Recognition of an actinomycete HxlR-type domain by a nanobody

The site on this HTH hxlR-type domain-containing protein from Actinomycetes posed a problem of mixed chemistry. Leucines, exposed backbone, arginines and glutamates lay close together across helices, strands and a loop. A 123-residue nanobody had to bury nonpolar surface there while finding partners for the polar groups it covered.

Target sequence: MTRSTAANAQVIDSSGCEAAGGIMSFVSQRWTSAIMLAGARGARHFSEYRRMVGGISPRMLSVRLTELEQHGLVHREVVPSMPVQVRYQLTERGLSLLSAVDAITRWTHEPS

Starting nanobody: QVQLQESGGGLVQPGGSLRLSCAASGDGFTLYQVGWYRQAPGHQRELVAVKAGDIYTYYTESVKGRFTISRDNARKMVYLQMNSLKPEDTAVYYCNADVELLGYSEPRFEEYWGQGTQVTVSS

Modelled complex:
């Protein structure tokens, strides 16, 4: 006896998959994941990110850090000192996303 | 005012083990990102391990499988368990922490370093 629901229609609600695809597309943009890794590994100031993310231009780094802040993945803190100091710290949401990306990466490298 | 103080360094034979401790003293903060760095004579300080929140952990390649970073948030302690020690691990080991300061409407972080503890591995 075969259930007609399984045979006739398989409608999968794609809304959750589309949301995940959007953020994965963003993280896959050139430099984005490398910048997140640098932050998780101790980068805080702009120059530290530049040093750790080889080959990135200052302009591109600035753009990516701004986008990361807008996505809530990095917190930008301005310290009104002389000279002004700016820190970029991964948020808990940013660390959680990076851990998920790491899990996917490990999965692709593990046999069976 | 946060202060970091390392302990647990010493002289050990190759293949031996040591456990480094780092006590974070002071009030009005929580530990956010913690790490261990090391510096051998004539070399730059290098990252050994980082633990960010309870979520992300990284080890430099030369210590993977031998070293373990851990933390006790309630006691504000950071640890580095070092097993299968090699002469190449000889260095001054520094505790590093980003703390999140409490009492602000937006997140505030401060970075602190310990004074270092010597680890010597010699045959």
């Amino acid at each position: 006896m075969t259930r007609s629901t399984a045979a006739n229609a398989q409608v999968i609600d794609s809304s959750g998959c589309e949301a995940a695809g959007g953020i994965m597309s963003f993280v896959s943009q050139r430099w984005t994941s490398a910048i997140m890794l640098a932050g998780a590994r101790g980068a805080r100031h702009f120059s530290e990110y530049r040093r750790m993310v080889g080959g990135i231009s200052p302009r591109m780094l600035s753009v990516r850090l701004t986008e990361l802040e807008q996505h809530g993945l990095v917190h930008r803190e301005v310290v009104p000192s002389m000279p002004v100091q700016v820190r970029y710290q991964l948020t808990e949401r940013g660390l959680s996303l990076l851990s998920a990306v790491d899990a996917i990466t490990r999965w692709t490298h593990e046999p069976s | 005012q946060v202060q970091l103080q390392e302990s647990g360094g010493g002289l050990v034979q190759p293949g031996g083990s040591l456990r480094l401790s780092c006590a974070a003293s002071g009030d009005g903060f929580t530990l956010y990102q913690v790490g261990w760095y090391r510096q051998a004579p004539g070399h730059q300080r290098e990252l050994v391990a980082v633990k960010a929140g309870d979520i992300y952990t990284y080890y430099t390649e030369s210590v993977k499988g031998r070293f373990t970073i851990s933390r006790d948030n309630a006691r504000k302690m950071v640890y580095l368990q070092m097993n299968s020690l090699k002469p190449e691990d000889t260095a001054v080991y520094y505790c590093n922490a980003d703390v999140e300061l409490l009492g602000y409407s937006e997140p505030r972080f401060e970075e602190y370093w310990g004074q270092g503890t010597q680890v010597t591995v010699s045959s």

Numbering is sequential along each chain, not by an antibody scheme. All structures and effects came from computation rather than experiment.

At the start, the binder's CDR1 met target Gly39, Ala40 and the stretch from Gln89 to Leu95. CDR2 covered helical surface around target Ala40, Arg41, Leu95 and Leu98, while CDR3 reached target Arg44, His75, Glu77 and Arg87. A script made each swap in the binder, working from the best design so far, called the reference.

1. Relative to the reference, p.Val50Ile with p.Gly53Leu made the predicted interaction much weaker. In CDR2, Val50 had only grazed target Ala40, and Gly53 had made no lasting contact. Both swaps added bulk, and no reliable bound arrangement emerged. Crowding or a strained loop was possible, but the old contacts did not explain the loss.

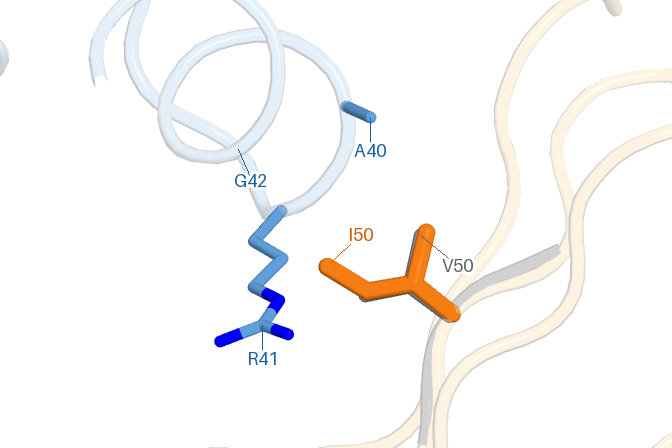
The p.Val50Ile swap overlaid on the reference pose near Ala40, Arg41 and Gly42, with the old side chain gray, the new one orange and target residues blue. These views use one predicted model apiece and draw its polar contacts as dashes; the text follows the consensus of the predictions, so the two can differ.

2. The next design combined p.Gln33Asp, p.Tyr56Trp and p.Tyr58Asp, and was predicted to be strongly destabilizing for binding. Gln33 had hydrogen-bonded to target Gln89 and the backbone of Gly39 and Ala40. Tyr56 had rested on target Ala40 and Leu98, and Tyr58 on target Arg41. The complex could not be modelled reliably. Aspartate cannot donate hydrogen bonds as glutamine does or offer a ring face, so either acidic swap may have contributed.

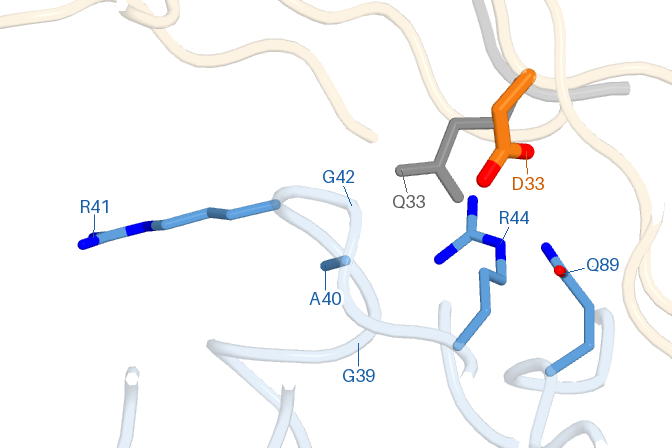
The p.Gln33Asp swap overlaid on the reference pose near target Gly39, Ala40, Arg44 and Gln89.

3. The p.Gln33Arg and p.Pro107Ile variant was computed to bind far worse and was dropped. It replaced the glutamine that bonded to the target's backbone and the CDR3 proline that lay against target His75 and hydrogen-bonded to it through the main chain. With no trustworthy pose, the two effects could not be separated.

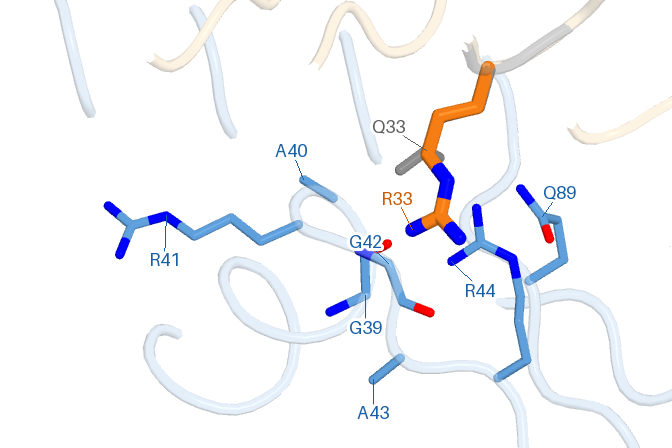
The p.Gln33Arg swap overlaid on the reference pose near target Gly39, Gly42, Arg44 and Gln89.

4. Together, p.Pro107Tyr and p.Glu110Arg made the predicted interaction stronger, and this design became the reference. Tyr107 kept proline's packing and backbone hydrogen bond with target His75. Glu110 had lacked a stable contact, whereas Arg110 formed a salt bridge with target Glu77, which binder Arg108 gave up. Replacing an acid with a base near that glutamate plausibly helped, though neither swap was tested alone.

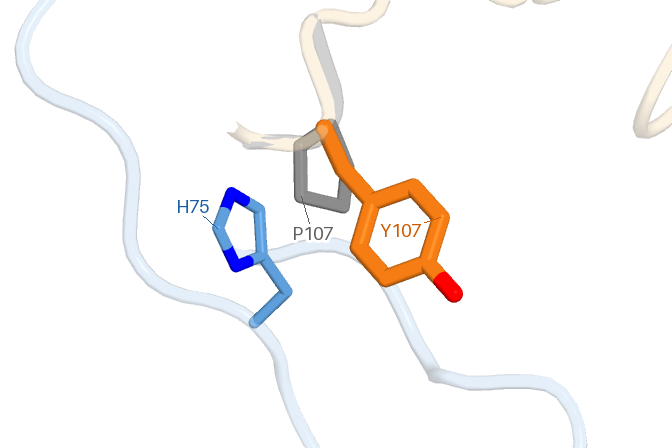
The p.Pro107Tyr swap beside target His75.

5. For p.Tyr32His with p.Gln33Ser, the computed verdict was destabilizing for binding. Tyr32 had packed against target Gln89, Glu92 and Leu95 and hydrogen-bonded to the backbone of Leu90 and Glu92. His32 kept only target Gln89, by packing and a hydrogen bond. Ser33 lost glutamine's bonds to target Ala40 and Gln89. Both replacements were probably too short to reach the old partners.

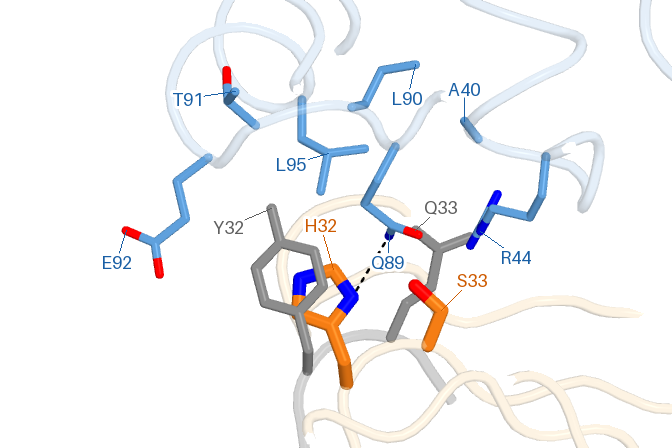
The p.Tyr32His and p.Gln33Ser swaps among target Ala40, Gln89, Leu90, Glu92 and Leu95.

6. The p.Gln33Arg and p.Glu111Asp variant was predicted to bind better and was kept as the reference. Arg33 gave up glutamine's bonds but packed on target Gly42 and hydrogen-bonded to the backbone of Gly39 and Gly42, despite the like charges of nearby target Arg44 and Arg87. Glu111 had only brushed target Arg87, whereas Asp111 formed salt bridges with both arginines, perhaps offsetting that repulsion. Binder Val50 and Tyr56 gained contacts with target Arg41, while binder Tyr37 lost its bond there and Ile55 left target Ser96. Since p.Gln33Arg had also appeared in design 3, its effect seemed to depend on the residues around it.

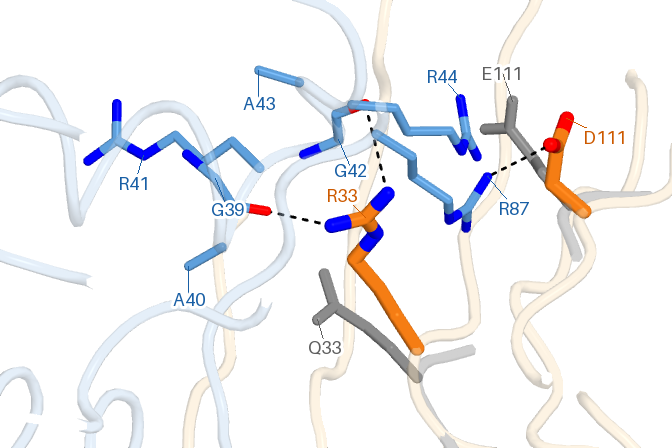
The p.Gln33Arg and p.Glu111Asp swaps near target Gly39, Gly42, Arg44 and Arg87.

7. Compared with that reference, p.Arg33Asn, p.Tyr56Val and p.Arg110Tyr left the predicted interaction much weaker, with no dependable pose. Asparagine lacked arginine's reach toward the target loop. Valine could hardly span target Leu37, Ala40 and Leu98 as Tyr56 had, and could not replace its hydrogen bond to target Arg41. Arg110 by then only skimmed target Arg87, so its part was unclear.

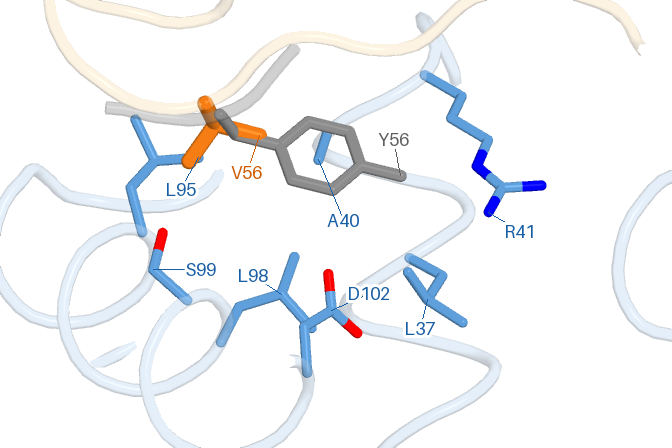
The p.Tyr56Val swap overlaid on the reference pose near target Leu37, Ala40, Arg41 and Leu98.

8. The pairing of p.Val50Asp and p.Arg110Gln was computed to be strongly destabilizing, and the binder could not be placed with confidence. Val50 had packed against target Arg41, while Arg110 had made little contact. An acid beside an arginine might look attractive, but the cost of partly burying a carboxylate may have outweighed any attraction.

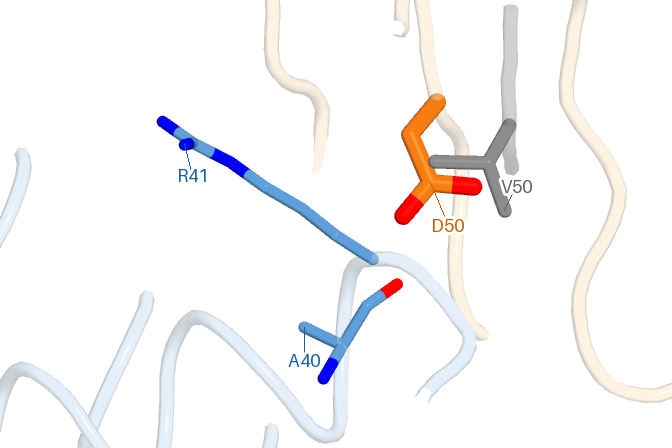
The p.Val50Asp swap beside target Ala40 and Arg41.

9. The variant carrying p.Tyr58Asn, p.Tyr107Lys and p.Phe109Leu was predicted to bind far worse and was set aside. Tyr58 had lain against target Arg41, and Phe109 against target His75 and Gln89, while Tyr107 now merely grazed target Glu77. No convincing complex emerged. Losing the flat packing surfaces at 58 and 109 was a plausible cause.

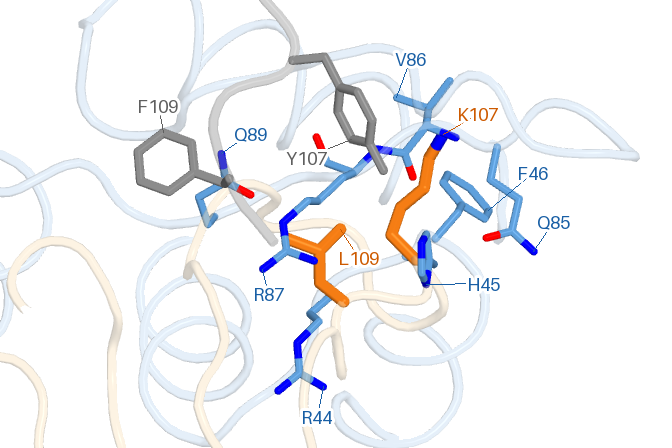
The p.Phe109Leu and p.Tyr107Lys swaps overlaid on the reference pose, with target Arg44, Phe46, Arg87 and Gln89.

10. With p.Tyr56Trp and p.Asp111Asn, the modelled interaction became weaker than in the reference. Trp56 kept tyrosine's packing, extended it to target Arg41 and Ser99, and exchanged the hydrogen bond to Arg41 for one to target Asp102. Neutral Asn111 still touched target Arg44 but lost the salt bridges to it and to Arg87. Broader packing apparently did not repay the lost polar pairings.

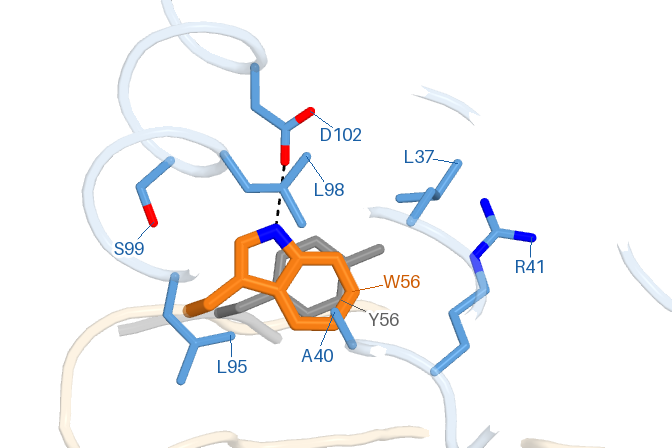
The p.Tyr56Trp swap among target Leu37, Arg41, Leu98, Ser99 and Asp102.

11. The combination of p.Gly53Ser, p.Tyr56Phe and p.Tyr107Gln was predicted to destabilize binding sharply. Ser53 gained a hydrogen bond to target Glu92, and Gln107 stayed as peripheral as the tyrosine before it. Phe56 packed on target Ala40, Leu98 and Ser99 but lost Leu37 and, lacking a hydroxyl, the bond to Arg41. That may have mattered, although the contacts did not fully account for so large a decline.

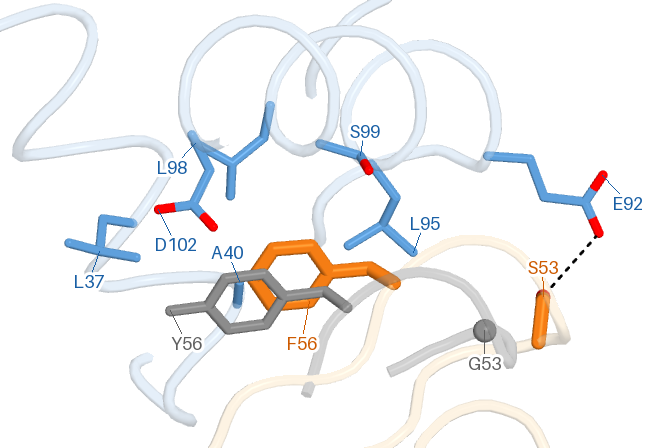
The p.Tyr56Phe and p.Gly53Ser swaps near target Leu37, Ala40, Glu92 and Leu98.

12. The p.Tyr58Trp, p.Ser105Pro and p.Tyr107Pro variant was computed to bind better and became the reference. Trp58 packed on target Arg41 as tyrosine had, with a broader ring. The restored Pro107 regained packing and a backbone hydrogen bond with target His75. Position 105 made no lasting contact before or after, though the prolines may have stiffened CDR3. Binder Ile55 recovered target Ser96, binder Asp98 bonded to target Gln89, and binder Val50 left target Arg41. No single swap could be credited.

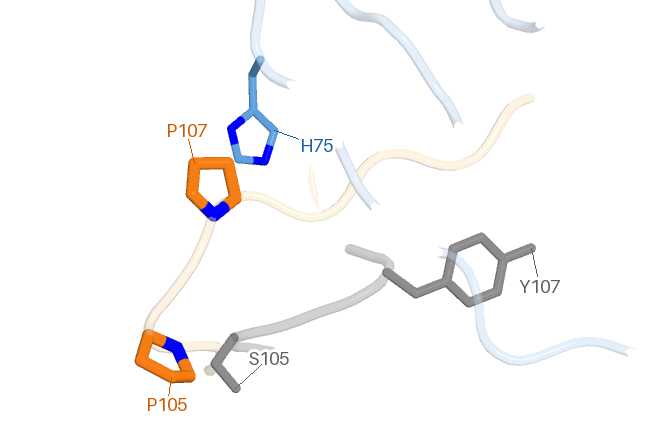
The p.Tyr107Pro and p.Ser105Pro swaps with target His75, the earlier binder overlaid on the variant's pose.

13. Against this reference, p.Asp98Ser with p.Arg108Asp made the predicted interaction much weaker, and the pose became uncertain. Asp98 had formed salt bridges with target Arg44 and Arg87, which serine could not do. Arg108 had lain against target Glu77, where aspartate would bring like charges together. Both swaps probably worked against the site's charge pattern.

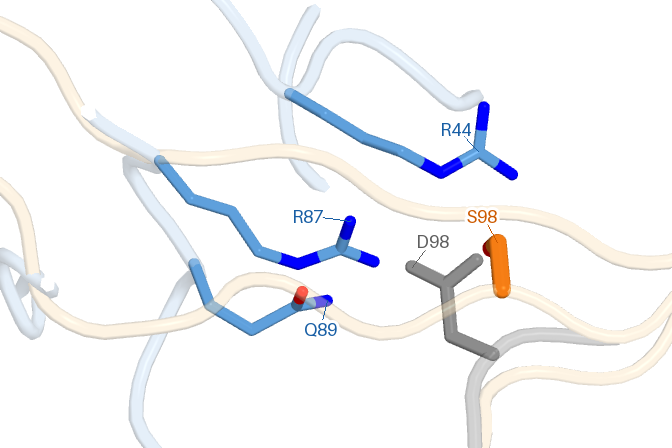
The p.Asp98Ser swap overlaid on the reference pose near target Arg44, Arg87 and Gln89.

14. For p.Tyr56Leu with p.Arg108Leu, the prediction was severe destabilization, without a credible bound structure. Leucine at 56 kept nonpolar character but lacked the ring that had covered target Leu37, Ala40 and Leu98 and the hydroxyl suited to Arg41. At 108 it removed a positive charge beside target Glu77. Hydrophobicity alone seemed an inadequate substitute.

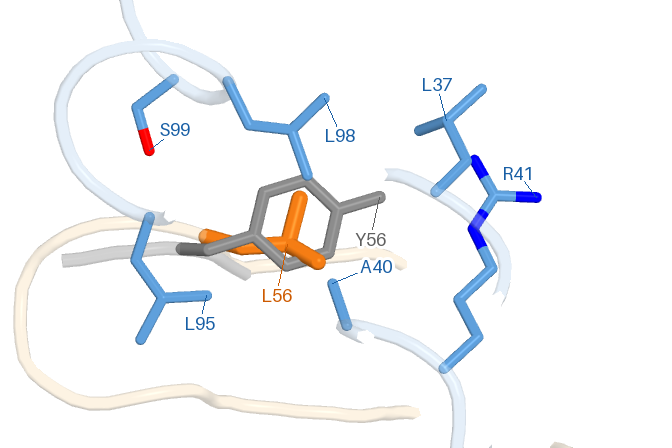
The p.Tyr56Leu swap overlaid on the reference pose near target Leu37, Ala40, Arg41 and Leu98.

15. The p.Asp98Glu and p.Phe109Gln variant was predicted to bind far worse and was discarded. Glu98 preserved the salt bridges to target Arg44 and Arg87 but lost the packing on Arg44 and the bond to Gln89. Gln109 engaged only target Gln89, giving up phenylalanine's packing on His75 and Arg87 and its backbone bonds to Glu77 and Arg87. Binder Tyr56, Asn96 and Asp111 also lost contacts, suggesting that shape mattered even where charge was conserved.

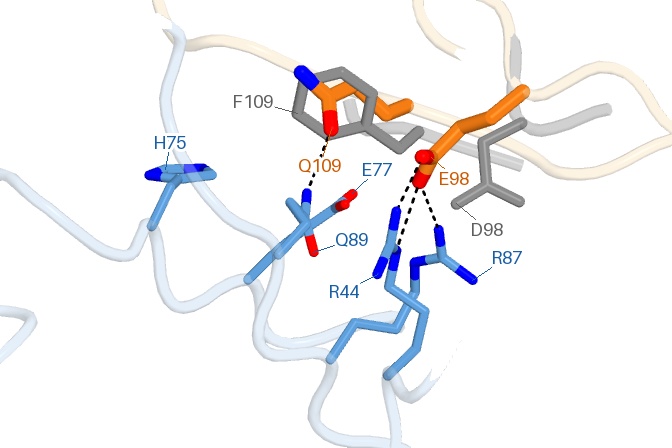
The p.Phe109Gln and p.Asp98Glu swaps among target Arg44, His75, Glu77, Arg87 and Gln89.

16. Relative to the reference, p.Ala52Gly, p.Ile55Thr and p.Tyr56Phe greatly weakened the predicted interaction, leaving no reliable pose. Ala52 had touched target Leu95, and Ile55 had packed on target Glu92, Leu95 and Ser96. Trimming both presumably thinned the nonpolar cover on that helix, while Phe56 again could not hydrogen-bond to target Arg41.

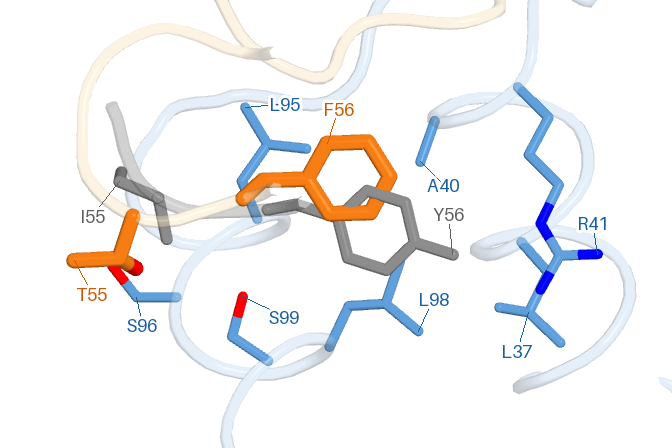
The p.Tyr56Phe and p.Ile55Thr swaps overlaid on the reference pose near target Arg41, Leu95, Ser96 and Leu98.

17. The conservative pair p.Tyr32Phe and p.Arg110Lys was computed to be strongly destabilizing for binding. Phe32 kept tyrosine's packing but lost the hydrogen bonds to the backbone of target Leu90 and Glu92. Arg110, which in this reference again paired with target Glu77 and also packed on Val79, became a lysine that only brushed target Arg87. Binder Ile55 and Asp98 each lost a contact too. The hydroxyl, the guanidinium group or both appeared to matter.

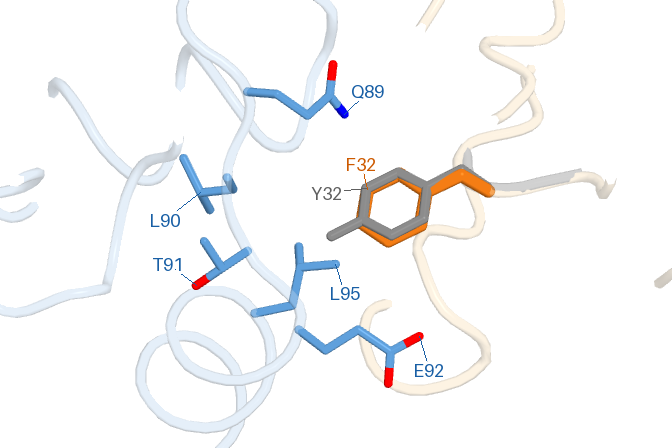
The p.Tyr32Phe swap beside target Gln89, Leu90, Glu92 and Leu95.

18. The p.Tyr32Trp and p.Phe109Leu variant was predicted to bind far worse and was dropped, its placement being unreliable. Tryptophan was bulkier than Tyr32 and lacked its hydroxyl, while leucine offered less flat surface to target His75, Arg87 and Gln89. Both original rings had touched target Gln89, so its surroundings may have been disturbed from two sides.

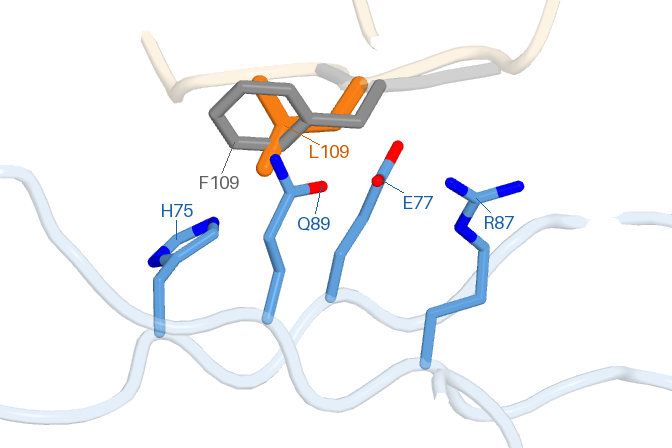
The p.Phe109Leu swap near target His75, Glu77, Arg87 and Gln89.

19. Combining p.Tyr32Trp with p.Ile55Val made the predicted interaction much weaker than in the reference, again with no trustworthy pose. Valine shortened a side chain that had covered target Glu92, Leu95 and Ser96. Tryptophan at 32, shared with design 18, was the likelier cause, although it was never tested alone.

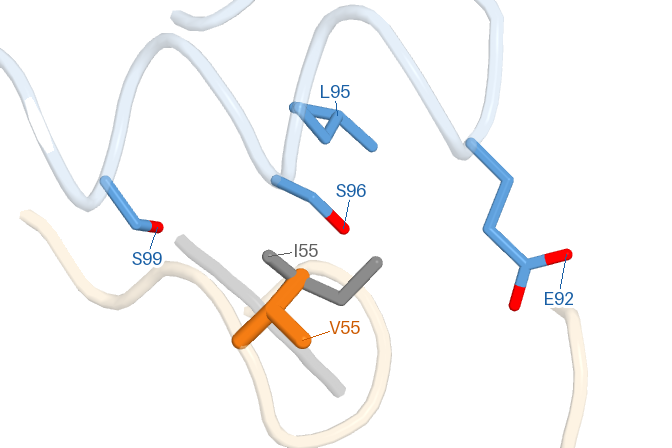
The p.Ile55Val swap overlaid on the reference pose near target Glu92, Leu95, Ser96 and Ser99.

Design 12 was the best overall, with a confidently modelled interface and predicted binding far better than at the start. It carried p.Gln33Arg, p.Tyr58Trp, p.Ser105Pro, p.Glu110Arg and p.Glu111Asp, with position 107 back at proline.

Final nanobody: QVQLQESGGGLVQPGGSLRLSCAASGDGFTLYRVGWYRQAPGHQRELVAVKAGDIYTWYTESVKGRFTISRDNARKMVYLQMNSLKPEDTAVYYCNADVELLGYPEPRFRDYWGQGTQVTVSS

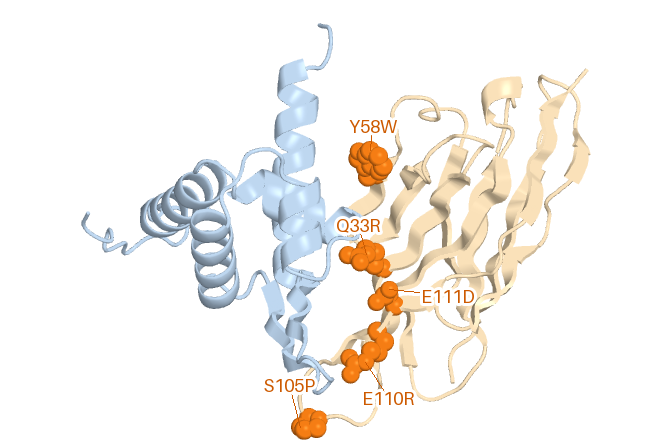
The whole final complex, with the target pale blue, the binder pale orange and side chains that differ from the start as orange spheres.

On the target's helices, the predictions favored tyrosine at binder positions 32 and 56, pairing ring packing with hydrogen bonds to the Leu90 and Glu92 backbone and to Arg41, respectively. They also favored nonpolar Ala52 and Ile55 over target Leu95, and an aromatic residue at 58 against target Arg41.

On the loop and strands, they favored aspartates at binder 98 and 111 facing target Arg44 and Arg87, and arginines at 108 and 110 by target Glu77. Binder Pro107 and Phe109 supplied packing on target His75 and backbone hydrogen bonds along the strands. Binder Arg33 suited target Gly42 in designs that also carried Asp111.

The predictions disfavored designs that replaced either tyrosine, removed the ring at 58 or 109, neutralized the paired charges, shrank Ile55 or altered Val50 and Gly53. Because swaps always came in groups, these preferences were inferences about combinations, and even chemically similar replacements could not be assumed safe.